Q: What is the target?

A: It is the ribosome association toxin RatA from Hyphomicrobiales, possibly just one domain of it.

Q: Here is the target sequence: MHTYEVTHRVGHSARNMFDLVADIEKYPGYLPLCEDLKIVSTEERNDKRVLIAKMQVGYKLIRESFTTEVVLDPADRLILVEYLDGPFSFLENRWRFMPLTDTSCDIHFFIRYSFRSRMLERMMGGLFAKAVRKYSEAFEERANQIYGPPSMKPRAIGA

And here is the starting binder, a 63-residue minibinder: MDDEEREELYREAARALLIMMVFLFQEVAVLALADDEDPEERRRRFMEIFDELMEDLEELVEQ

Predicted structure:
């Protein structure tokens, strides 16, 4: 079983960052390897929204399609993503958006997974650790500069 | 390991890496969007790292 988690502090409100991650139909526009994403169903469950999303991903001649369940919980500022098919015996992803000020938050990203095959487990363990390290290092350098101005300034009220 | 076994192992591992990196990259992409980074440069940087991981995978399968 493999787990990766990290917390990043960002200069945007928890609501704005939750809305950004929750807008999954925009993923093909900015998520590398994601070629398409379709919401195939939406259900309201206990004040949460449950989406079933089909994602198409690709790299050169390799193409894959898979389905996730996405639970949007705006009251707890929580997003849960789960998928159970393919080379993983399970894969679970969680996002939490923890307010600090009206214009900043901590974002907790969590992923837990297990490979279906022992051969994959032995081979992929080193590659995953390398991938996590490379992307974390690249984005920690940028995160140190995140407290620049927000993309949009608040408008004055009552003028 | 024969060629058929090697090719099947490569396909399974490539699928695993592809799917895993899509999930992992969501965090990276969200942070990059928050800081107004050029989308084309962001995609290029990600793909350079992913290309390297795929080369490492190919070497592992050949061993």
């Amino acid at each position: 079983m493999h787990t990766y988690e990290v917390t990043h502090r960002v200069g945007h409100s928890a609501r704005n960052m939750f809305d950004l991650v929750a807008d999954i139909e925009k993923y093909p526009g900015y998520l590398p390897l994601c070629e398409d994403l379709k919401i195939v169903s939406t259900e309201e469950r206990n004040d949460k929204r449950v989406l079933i999303a089909k994602m198409q991903v690709g790299y050169k001649l390799i193409r894959e399609s898979f389905t996730t369940e996405v639970v949007l919980d705006p009251a707890d500022r929580l997003i849960l993503v789960e998928y159970l098919d393919g080379p993983f015996s399970f894969l679970e992803n969680r996002w939490r958006f923890m307010p600090l000020t009206d214009t900043s938050c901590d974002i907790h990203f969590f992923i837990r997974y297990s490979f279906r095959s022992r051969m994959l487990e032995r081979m992929m363990g080193g590659l995953f650790a390398k991938a996590v390290r490379k992307y974390s290092e690249a984005f920690e350098e940028r995160a140190n500069q995140i407290y620049g101005p927000p993309s949009m300034k608040p408008r004055a009220i009552g003028a | 390991m024969d060629d058929e076994e090697r090719e099947e192992l490569y396909r399974e591992a490539a699928r695993a890496l592809l799917i895993m990196m899509v999930f992992l990259f969501q965090e990276v992409a969200v942070l990059a969007l928050a800081d107004d980074e050029d989308p084309e440069e962001r995609r290029r940087r990600f793909m350079e790292i992913f290309d390297e991981l795929m080369e490492d995978l190919e070497e592992l399968v050949e061993q």

What is the site like?

A: It is largely hydrophobic and rich in aromatic residues, formed by the target's strands, helices and loops. The binder's first helix reaches the strands, while its second runs along flanking residues such as the target's Tyr59, Leu127 and Tyr135.

Every structure and every effect on binding here is a computational prediction, not a measurement. Each round makes substitutions in the reference, meaning the best binder so far, and is compared with it.

Q: Is the binder predicted to be worse after p.Pro39Ile than the starting design is?

A: No, it is predicted to bind better, and becomes the reference. Pro39, in the binder's second helix, has no stable target contact, and isoleucine only grazes the target's Tyr30. That explains little, so the gain may come from the helix settling differently without proline.

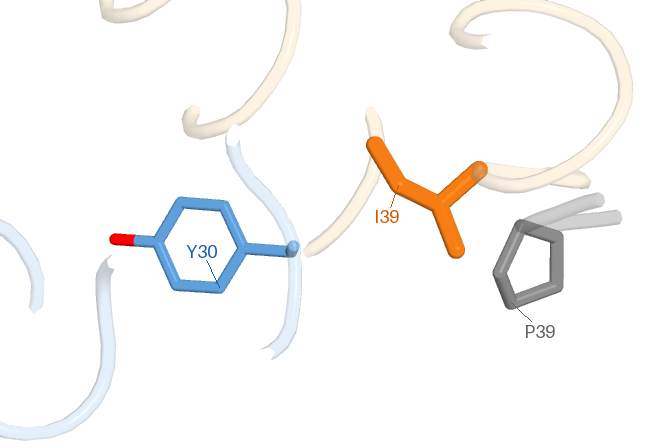
The p.Pro39Ile substitution beside the target's Tyr30, with the old side chain gray, the new one orange and target residues blue. Each close-up shows one of several predicted models, with close polar atoms joined by dashes; only those that persist from model to model count as bonds in the text.

Q: Is the binder improved by p.Met54Phe?

A: It appears not; predicted binding hardly changes, and the reference stays. In the second helix, methionine rests against the target's Tyr59. Phenylalanine keeps that contact and also reaches the target's Ile62, to no evident benefit.

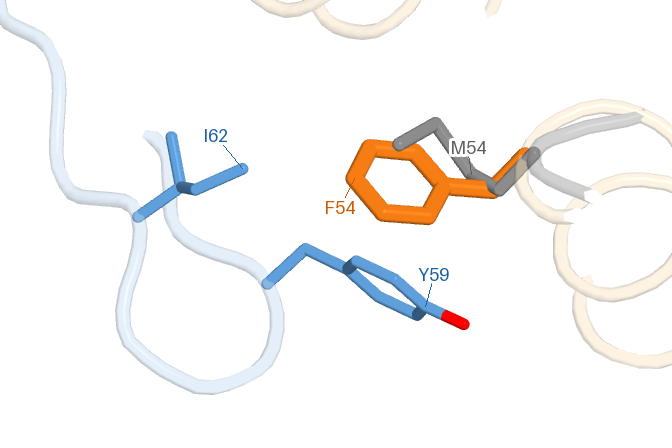
The p.Met54Phe substitution with the target's Tyr59 and Ile62.

Q: What's the binding verdict on p.Leu17Ile + p.Arg45Gln + p.Glu52Arg + p.Val61Phe?

A: Unfavorable: weaker predicted binding, so the set is dropped. The binder's Glu52 forms salt bridges with the target's Lys130 and Lys134; arginine loses them and brings a like charge. Gln45 gives up a hydrogen bond to the backbone of the target's Ala138. Ile17 and Phe61 retain their hydrophobic partners, so the polar losses are the likelier cause.

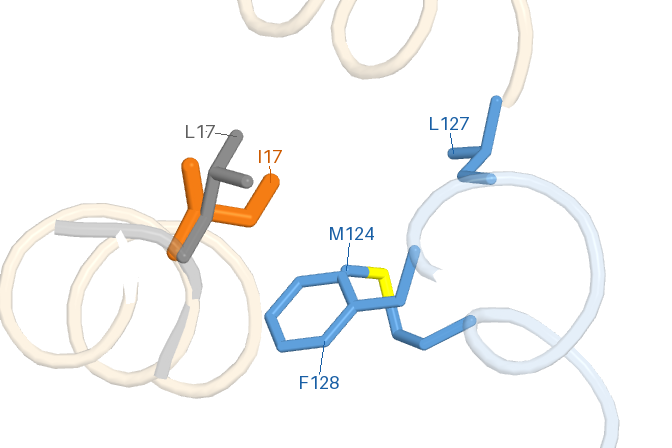
The p.Leu17Ile substitution with the target's Met124, Leu127 and Phe128.

Q: With p.Phe25His, is binding tightened or loosened?

A: Loosened, by the look of the prediction, so phenylalanine stays. This first-helix residue lies against the target's Pro32. Histidine touches the target's Leu31 and Tyr135 as well, but a more polar ring probably suits these hydrophobic neighbors less.

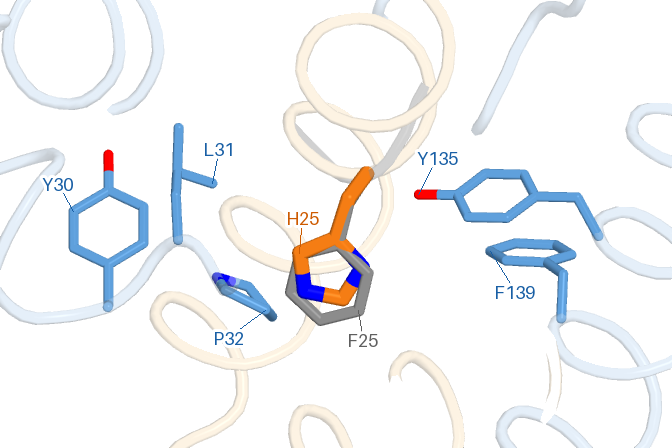
The p.Phe25His substitution among the target's Leu31, Pro32 and Tyr135.

Q: Might the p.Val30Thr variant be expected to bind more poorly?

A: No; binding should be similar, and the reference is unchanged. Valine and threonine both nestle against the target's Leu20, Val21 and Trp95. Their matching branched shape may be why the hydroxyl is tolerated.

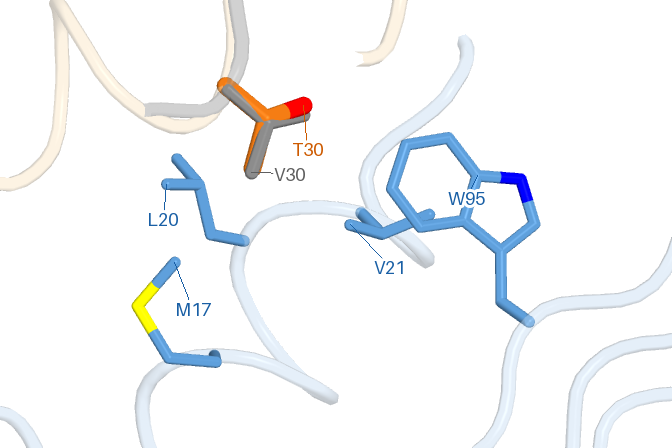
The p.Val30Thr substitution with the target's Leu20, Val21 and Trp95.

Q: Is the binder worse than the reference after p.Met20Leu + p.Glu27Leu + p.Phe50Met?

A: No, it is predicted to bind better, and all three carry forward. The binder's Leu20 stays among the target's Phe88, Tyr113 and Phe128, trading Ile111 for Phe115. Leu27 gives up glutamate's hydrogen bonds to the target's His8 and Tyr135, but keeps Val6 and Phe109 and adds Trp95. Met50 remains against the target's Tyr59. Removing a charge from hydrophobic surroundings plausibly helps, though no substitution is isolated.

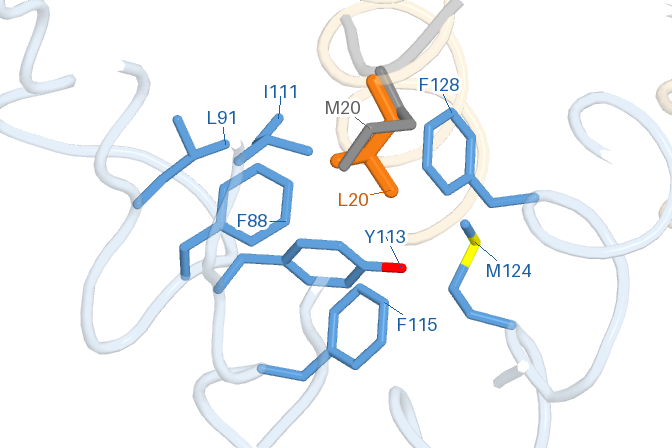
The p.Met20Leu substitution with the target's Phe88, Ile111, Tyr113, Phe115 and Phe128.

Q: Is the binder improved by p.Ala16His + p.Leu18Thr + p.Phe23His + p.Met54Ile?

A: It appears so in the prediction, making this the new reference. His16 keeps alanine's contacts and adds a hydrogen bond to the backbone of the target's Pro87. His23 loses phenylalanine's contacts with the target's Val81 and Leu91 but hydrogen-bonds to Tyr83. Thr18 stays by the target's Val57 and Gly58, and Ile54 by Tyr59. The new hydrogen bonds may anchor the first helix, but the credit belongs to the set.

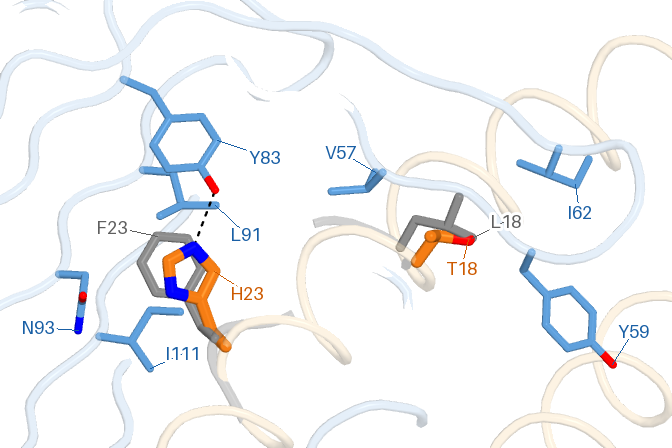
The p.Phe23His and p.Leu18Thr substitutions with the target's Val57, Tyr83, Asn93 and Ile111.

Q: What's the verdict on p.Asp35Pro + p.Arg42Tyr + p.Asp51His?

A: Unfavorable: far weaker predicted binding, and the set is discarded. In the reference, Arg42 touches the target's Phe139, Asp51 hydrogen-bonds to the target's Tyr59, and Asp35 has no stable partner. The variant cannot be placed reliably, so its contacts are unknown. Proline may distort the end of the first helix, but that is conjecture.

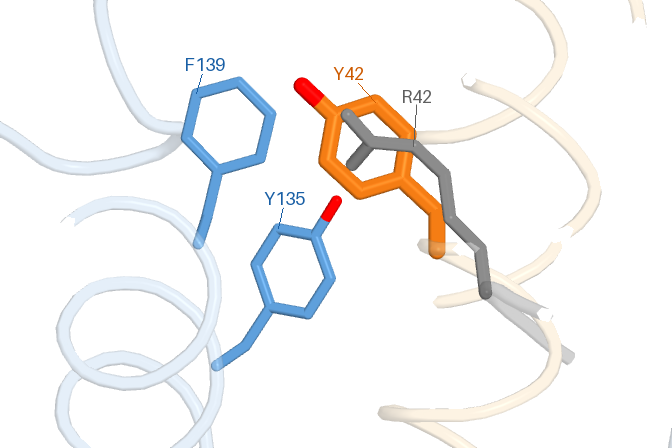
The p.Arg42Tyr substitution, overlaid on the earlier design's pose, near the target's Tyr135 and Phe139.

Q: With p.Thr18Gly + p.Gln26Phe + p.Leu33Ile + p.Glu37Gln, is binding tightened or loosened?

A: Greatly loosened, the prediction suggests, so none is kept. Phe26 touches more of the target but loses glutamine's hydrogen bond to the target's Tyr27. Gly18 has only faint contacts where threonine sat against the target's Val57 and Gly58, and glycine tends to destabilize helices. Either could outweigh Ile33 reaching the target's Leu20 and Tyr30. Gln37 merely brushes the target's Arg142.

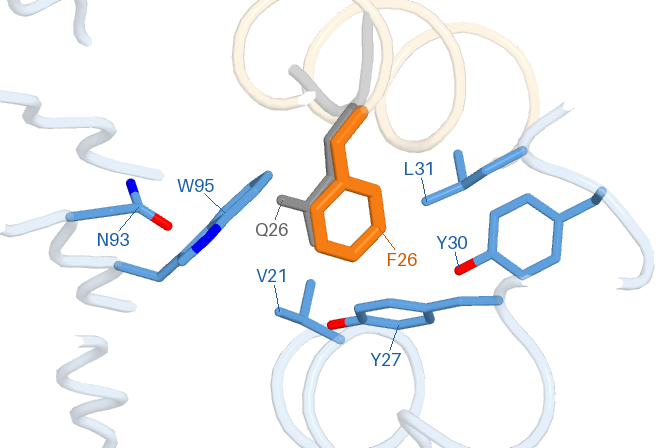
The p.Gln26Phe substitution with the target's Tyr27, Tyr30, Leu31 and Trp95.

Q: Might the p.Asp56Met variant be expected to bind more poorly?

A: No; binding should be similar, and the reference stands. Aspartate's salt bridge with the target's Lys130 gives way to methionine lying against that lysine, apparently an even trade.

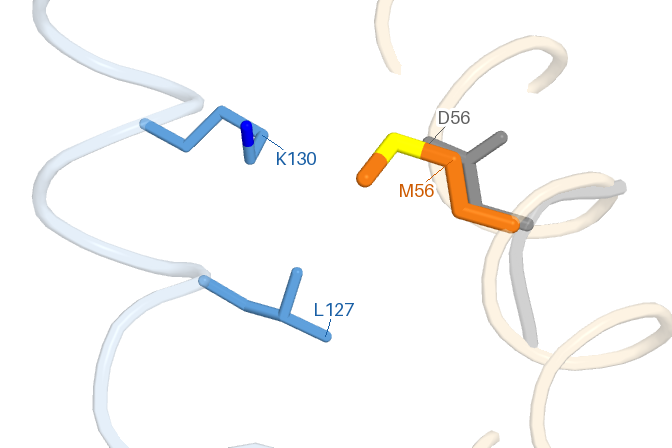
The p.Asp56Met substitution with the target's Leu127 and Lys130.

Q: Is the binder worse after p.Asp3Glu + p.His16Leu + p.Leu20Phe + p.His23Gln?

A: No, it is predicted to bind about the same, and the set is not adopted. Leu16 loses the hydrogen bond to the target's Pro87 but adds contacts with Leu120 and Met124. Phe20 exchanges the target's Phe88 for Val132, Gln23 preserves the hydrogen bond to the target's Tyr83, and Glu3 stays off the interface. Gains and losses may cancel.

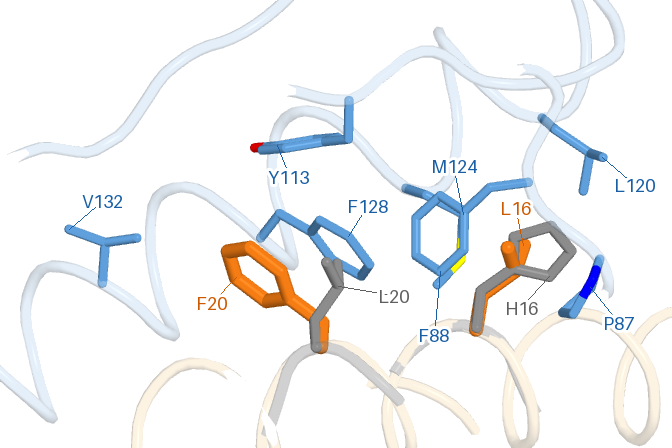
The p.His16Leu and p.Leu20Phe substitutions with the target's Pro87, Phe88, Leu120, Met124 and Val132.

Q: Is the binder improved by p.Leu60Phe?

A: It appears not; predicted binding worsens sharply, so leucine stays. Both side chains touch the target's Met123 from near the end of the second helix, so the local contact does not explain it. Farther away, the binder's Met47 loses the target's Leu33 and Tyr59, suggesting that the bulkier ring shifts the helix.

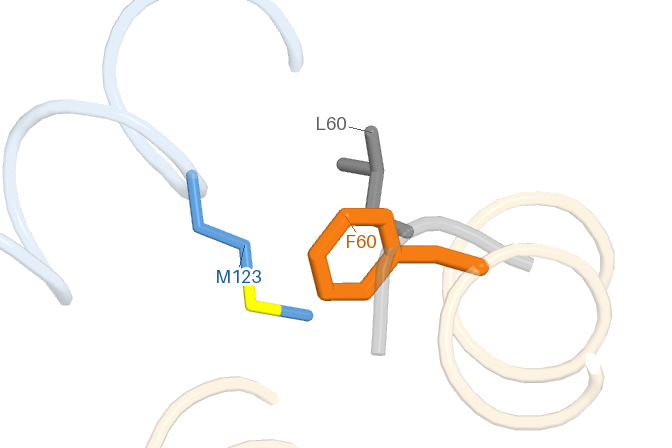
The p.Leu60Phe substitution beside the target's Met123.

Q: What's the verdict on p.Ala29Thr + p.Asp35Asn + p.Phe46Tyr + p.Asp56Met?

A: Favorable: stronger predicted binding, and all four enter the reference. Tyr46 keeps phenylalanine's contact with the target's Tyr135, adding a backbone hydrogen bond with it and a contact with Pro32. Thr29 stays against the target's Tyr30, and Asn35 skims the target's Arg142. Met56 again replaces the salt bridge to the target's Lys130; as it was neutral alone, the gain probably involves the others.

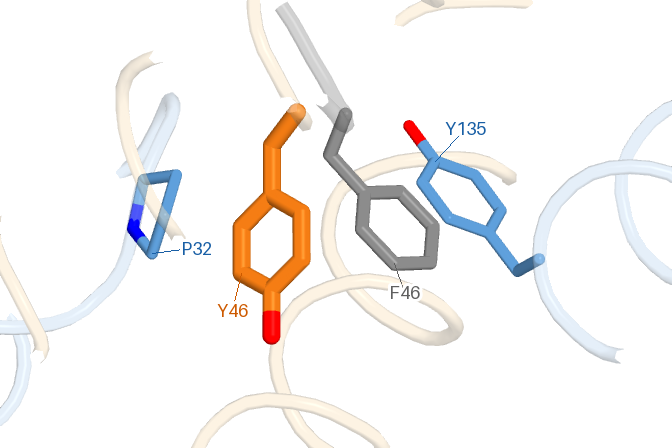
The p.Phe46Tyr substitution with the target's Pro32 and Tyr135.

Q: With p.Leu9Met + p.Arg42Glu + p.Asp51Glu, is binding tightened or loosened?

A: Seemingly neither, in the prediction, so the reference holds. Met9 meets the target's Met119 and Met123, as leucine does. Glu51 preserves aspartate's hydrogen bond to the target's Tyr59 and salt bridge with Lys60. Position 42 has only glancing contact with either charge.

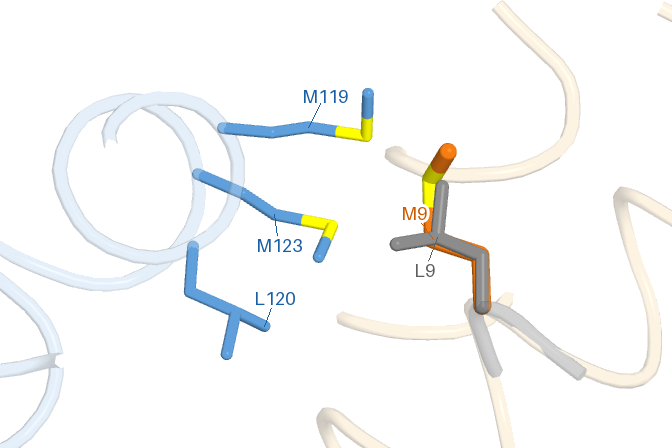
The p.Leu9Met substitution with the target's Met119, Leu120 and Met123.

Q: Might the p.His16Arg + p.Thr18Asp + p.Met47Leu variant be expected to bind more poorly?

A: Yes, far poorer binding is expected, and it is set aside. No dependable binding position emerges, so only the old contacts offer clues. His16 sits among the target's Pro87, Phe88 and Phe115, Thr18 by its Val57 and Gly58, and Met47 against its Leu33 and Tyr59. Putting charges at 16 and 18, in such nonpolar surroundings, is a plausible cause.

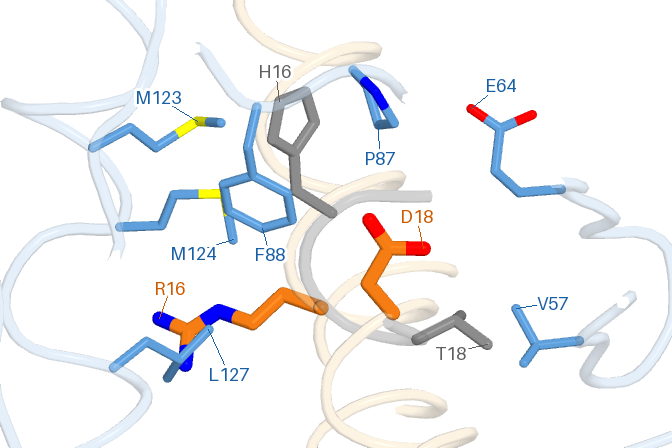
The p.His16Arg and p.Thr18Asp substitutions, overlaid on the earlier design's pose, near the target's Val57, Pro87 and Phe88.

Q: Is the binder worse after p.Leu17Tyr + p.Gln26Glu + p.Arg43Ala?

A: Yes, it is predicted to bind much worse, and the reference remains. Glu26 keeps the hydrogen bond to the target's Tyr27, but places a charge beside Leu31 and Trp95, which is probably costly. Ala43 loses arginine's hydrogen bond to the backbone of the target's Tyr30. Tyr17 keeps the target's Leu127 and adds Met124, though its bulk could also contribute.

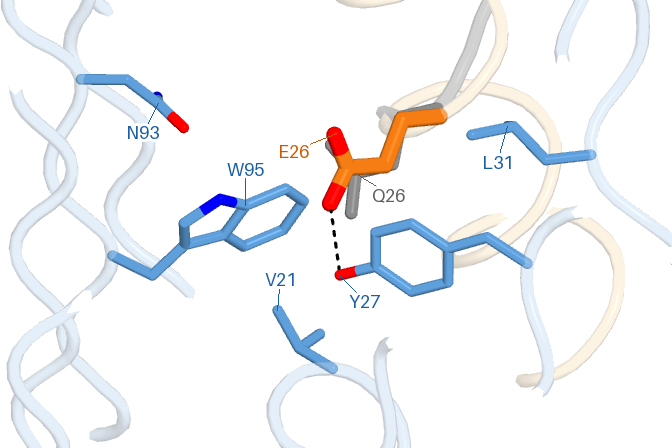
The p.Gln26Glu substitution with the target's Tyr27, Leu31 and Trp95.

Q: Is the binder improved by p.Ala14Met + p.Leu24Tyr + p.Tyr46Trp + p.Leu57Gly?

A: It appears not; predicted binding worsens, and these are dropped. Met14 touches the target's Ile62 just as alanine does. The others each lose a target partner: Tyr24 loses Ala131, Trp46 loses Tyr135 and the hydrogen bond, and Gly57 loses Leu127. Any of these losses could matter.

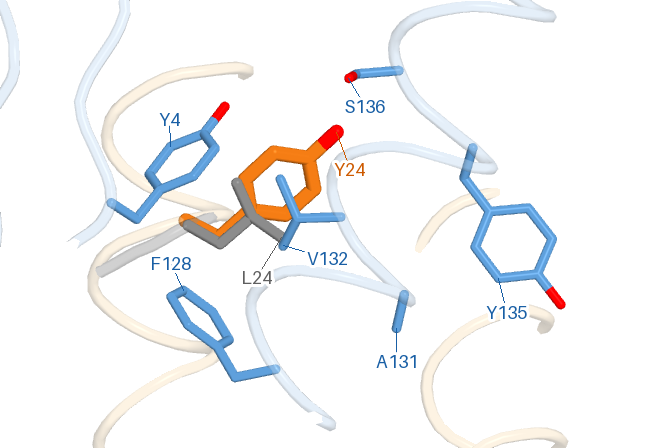
The p.Leu24Tyr substitution with the target's Phe128, Ala131 and Val132.

Q: Which design is best overall?

A: The reference from round 13, which combines the substitutions of rounds 1, 6, 7 and 13. It is predicted to bind far better than the start, with a confidently modelled interface.

Its sequence is: MDDEEREELYREAARHLTILMVHLFQLVTVLALANDEDIEERRRRYMEIMDELIEMLEELVEQ

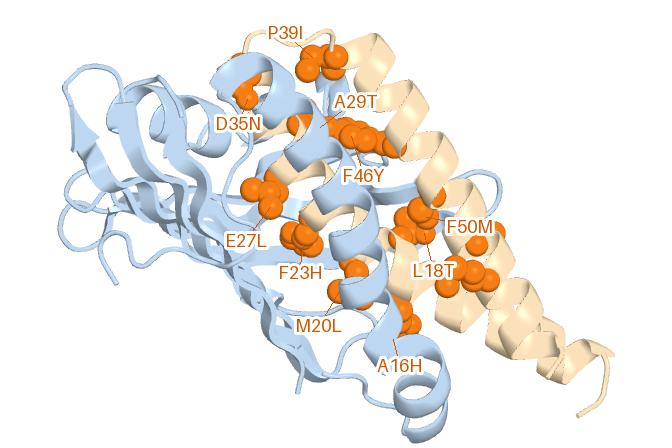
The whole final complex, with the target pale blue, the binder pale orange and side chains that differ from the start as orange spheres.

Q: What does this target want from a binder?

A: The predictions favor a mostly hydrophobic first helix: leucines at binder positions 20, 24 and 27 for the target's Phe88, Phe128 and Trp95, Ile19 and Val22 against its strands, and Phe25 by its Pro32. Uncharged hydrogen-bonding residues fit in between, with histidine or glutamine at 23 for the target's Tyr83 and glutamine at 26 for its Tyr27. Position 16 accommodates histidine or leucine, and 30 valine or threonine.

In the second helix, they favor isoleucine over proline at 39, Tyr46 against the target's Tyr135, nonpolar residues at 47, 50 and 54 around its Tyr59, and leucines at 57 and 60. Acidic residues at 51 and 52 complement the target's Lys60 and Lys134.

The clearest things to avoid are histidine at 25 and phenylalanine at 60, each predicted to weaken binding on its own. Charges at 16, 18 or 26, arginine at 52, proline at 35 and glycine at 18 or 57 also look unfavorable, though each appears only alongside other substitutions.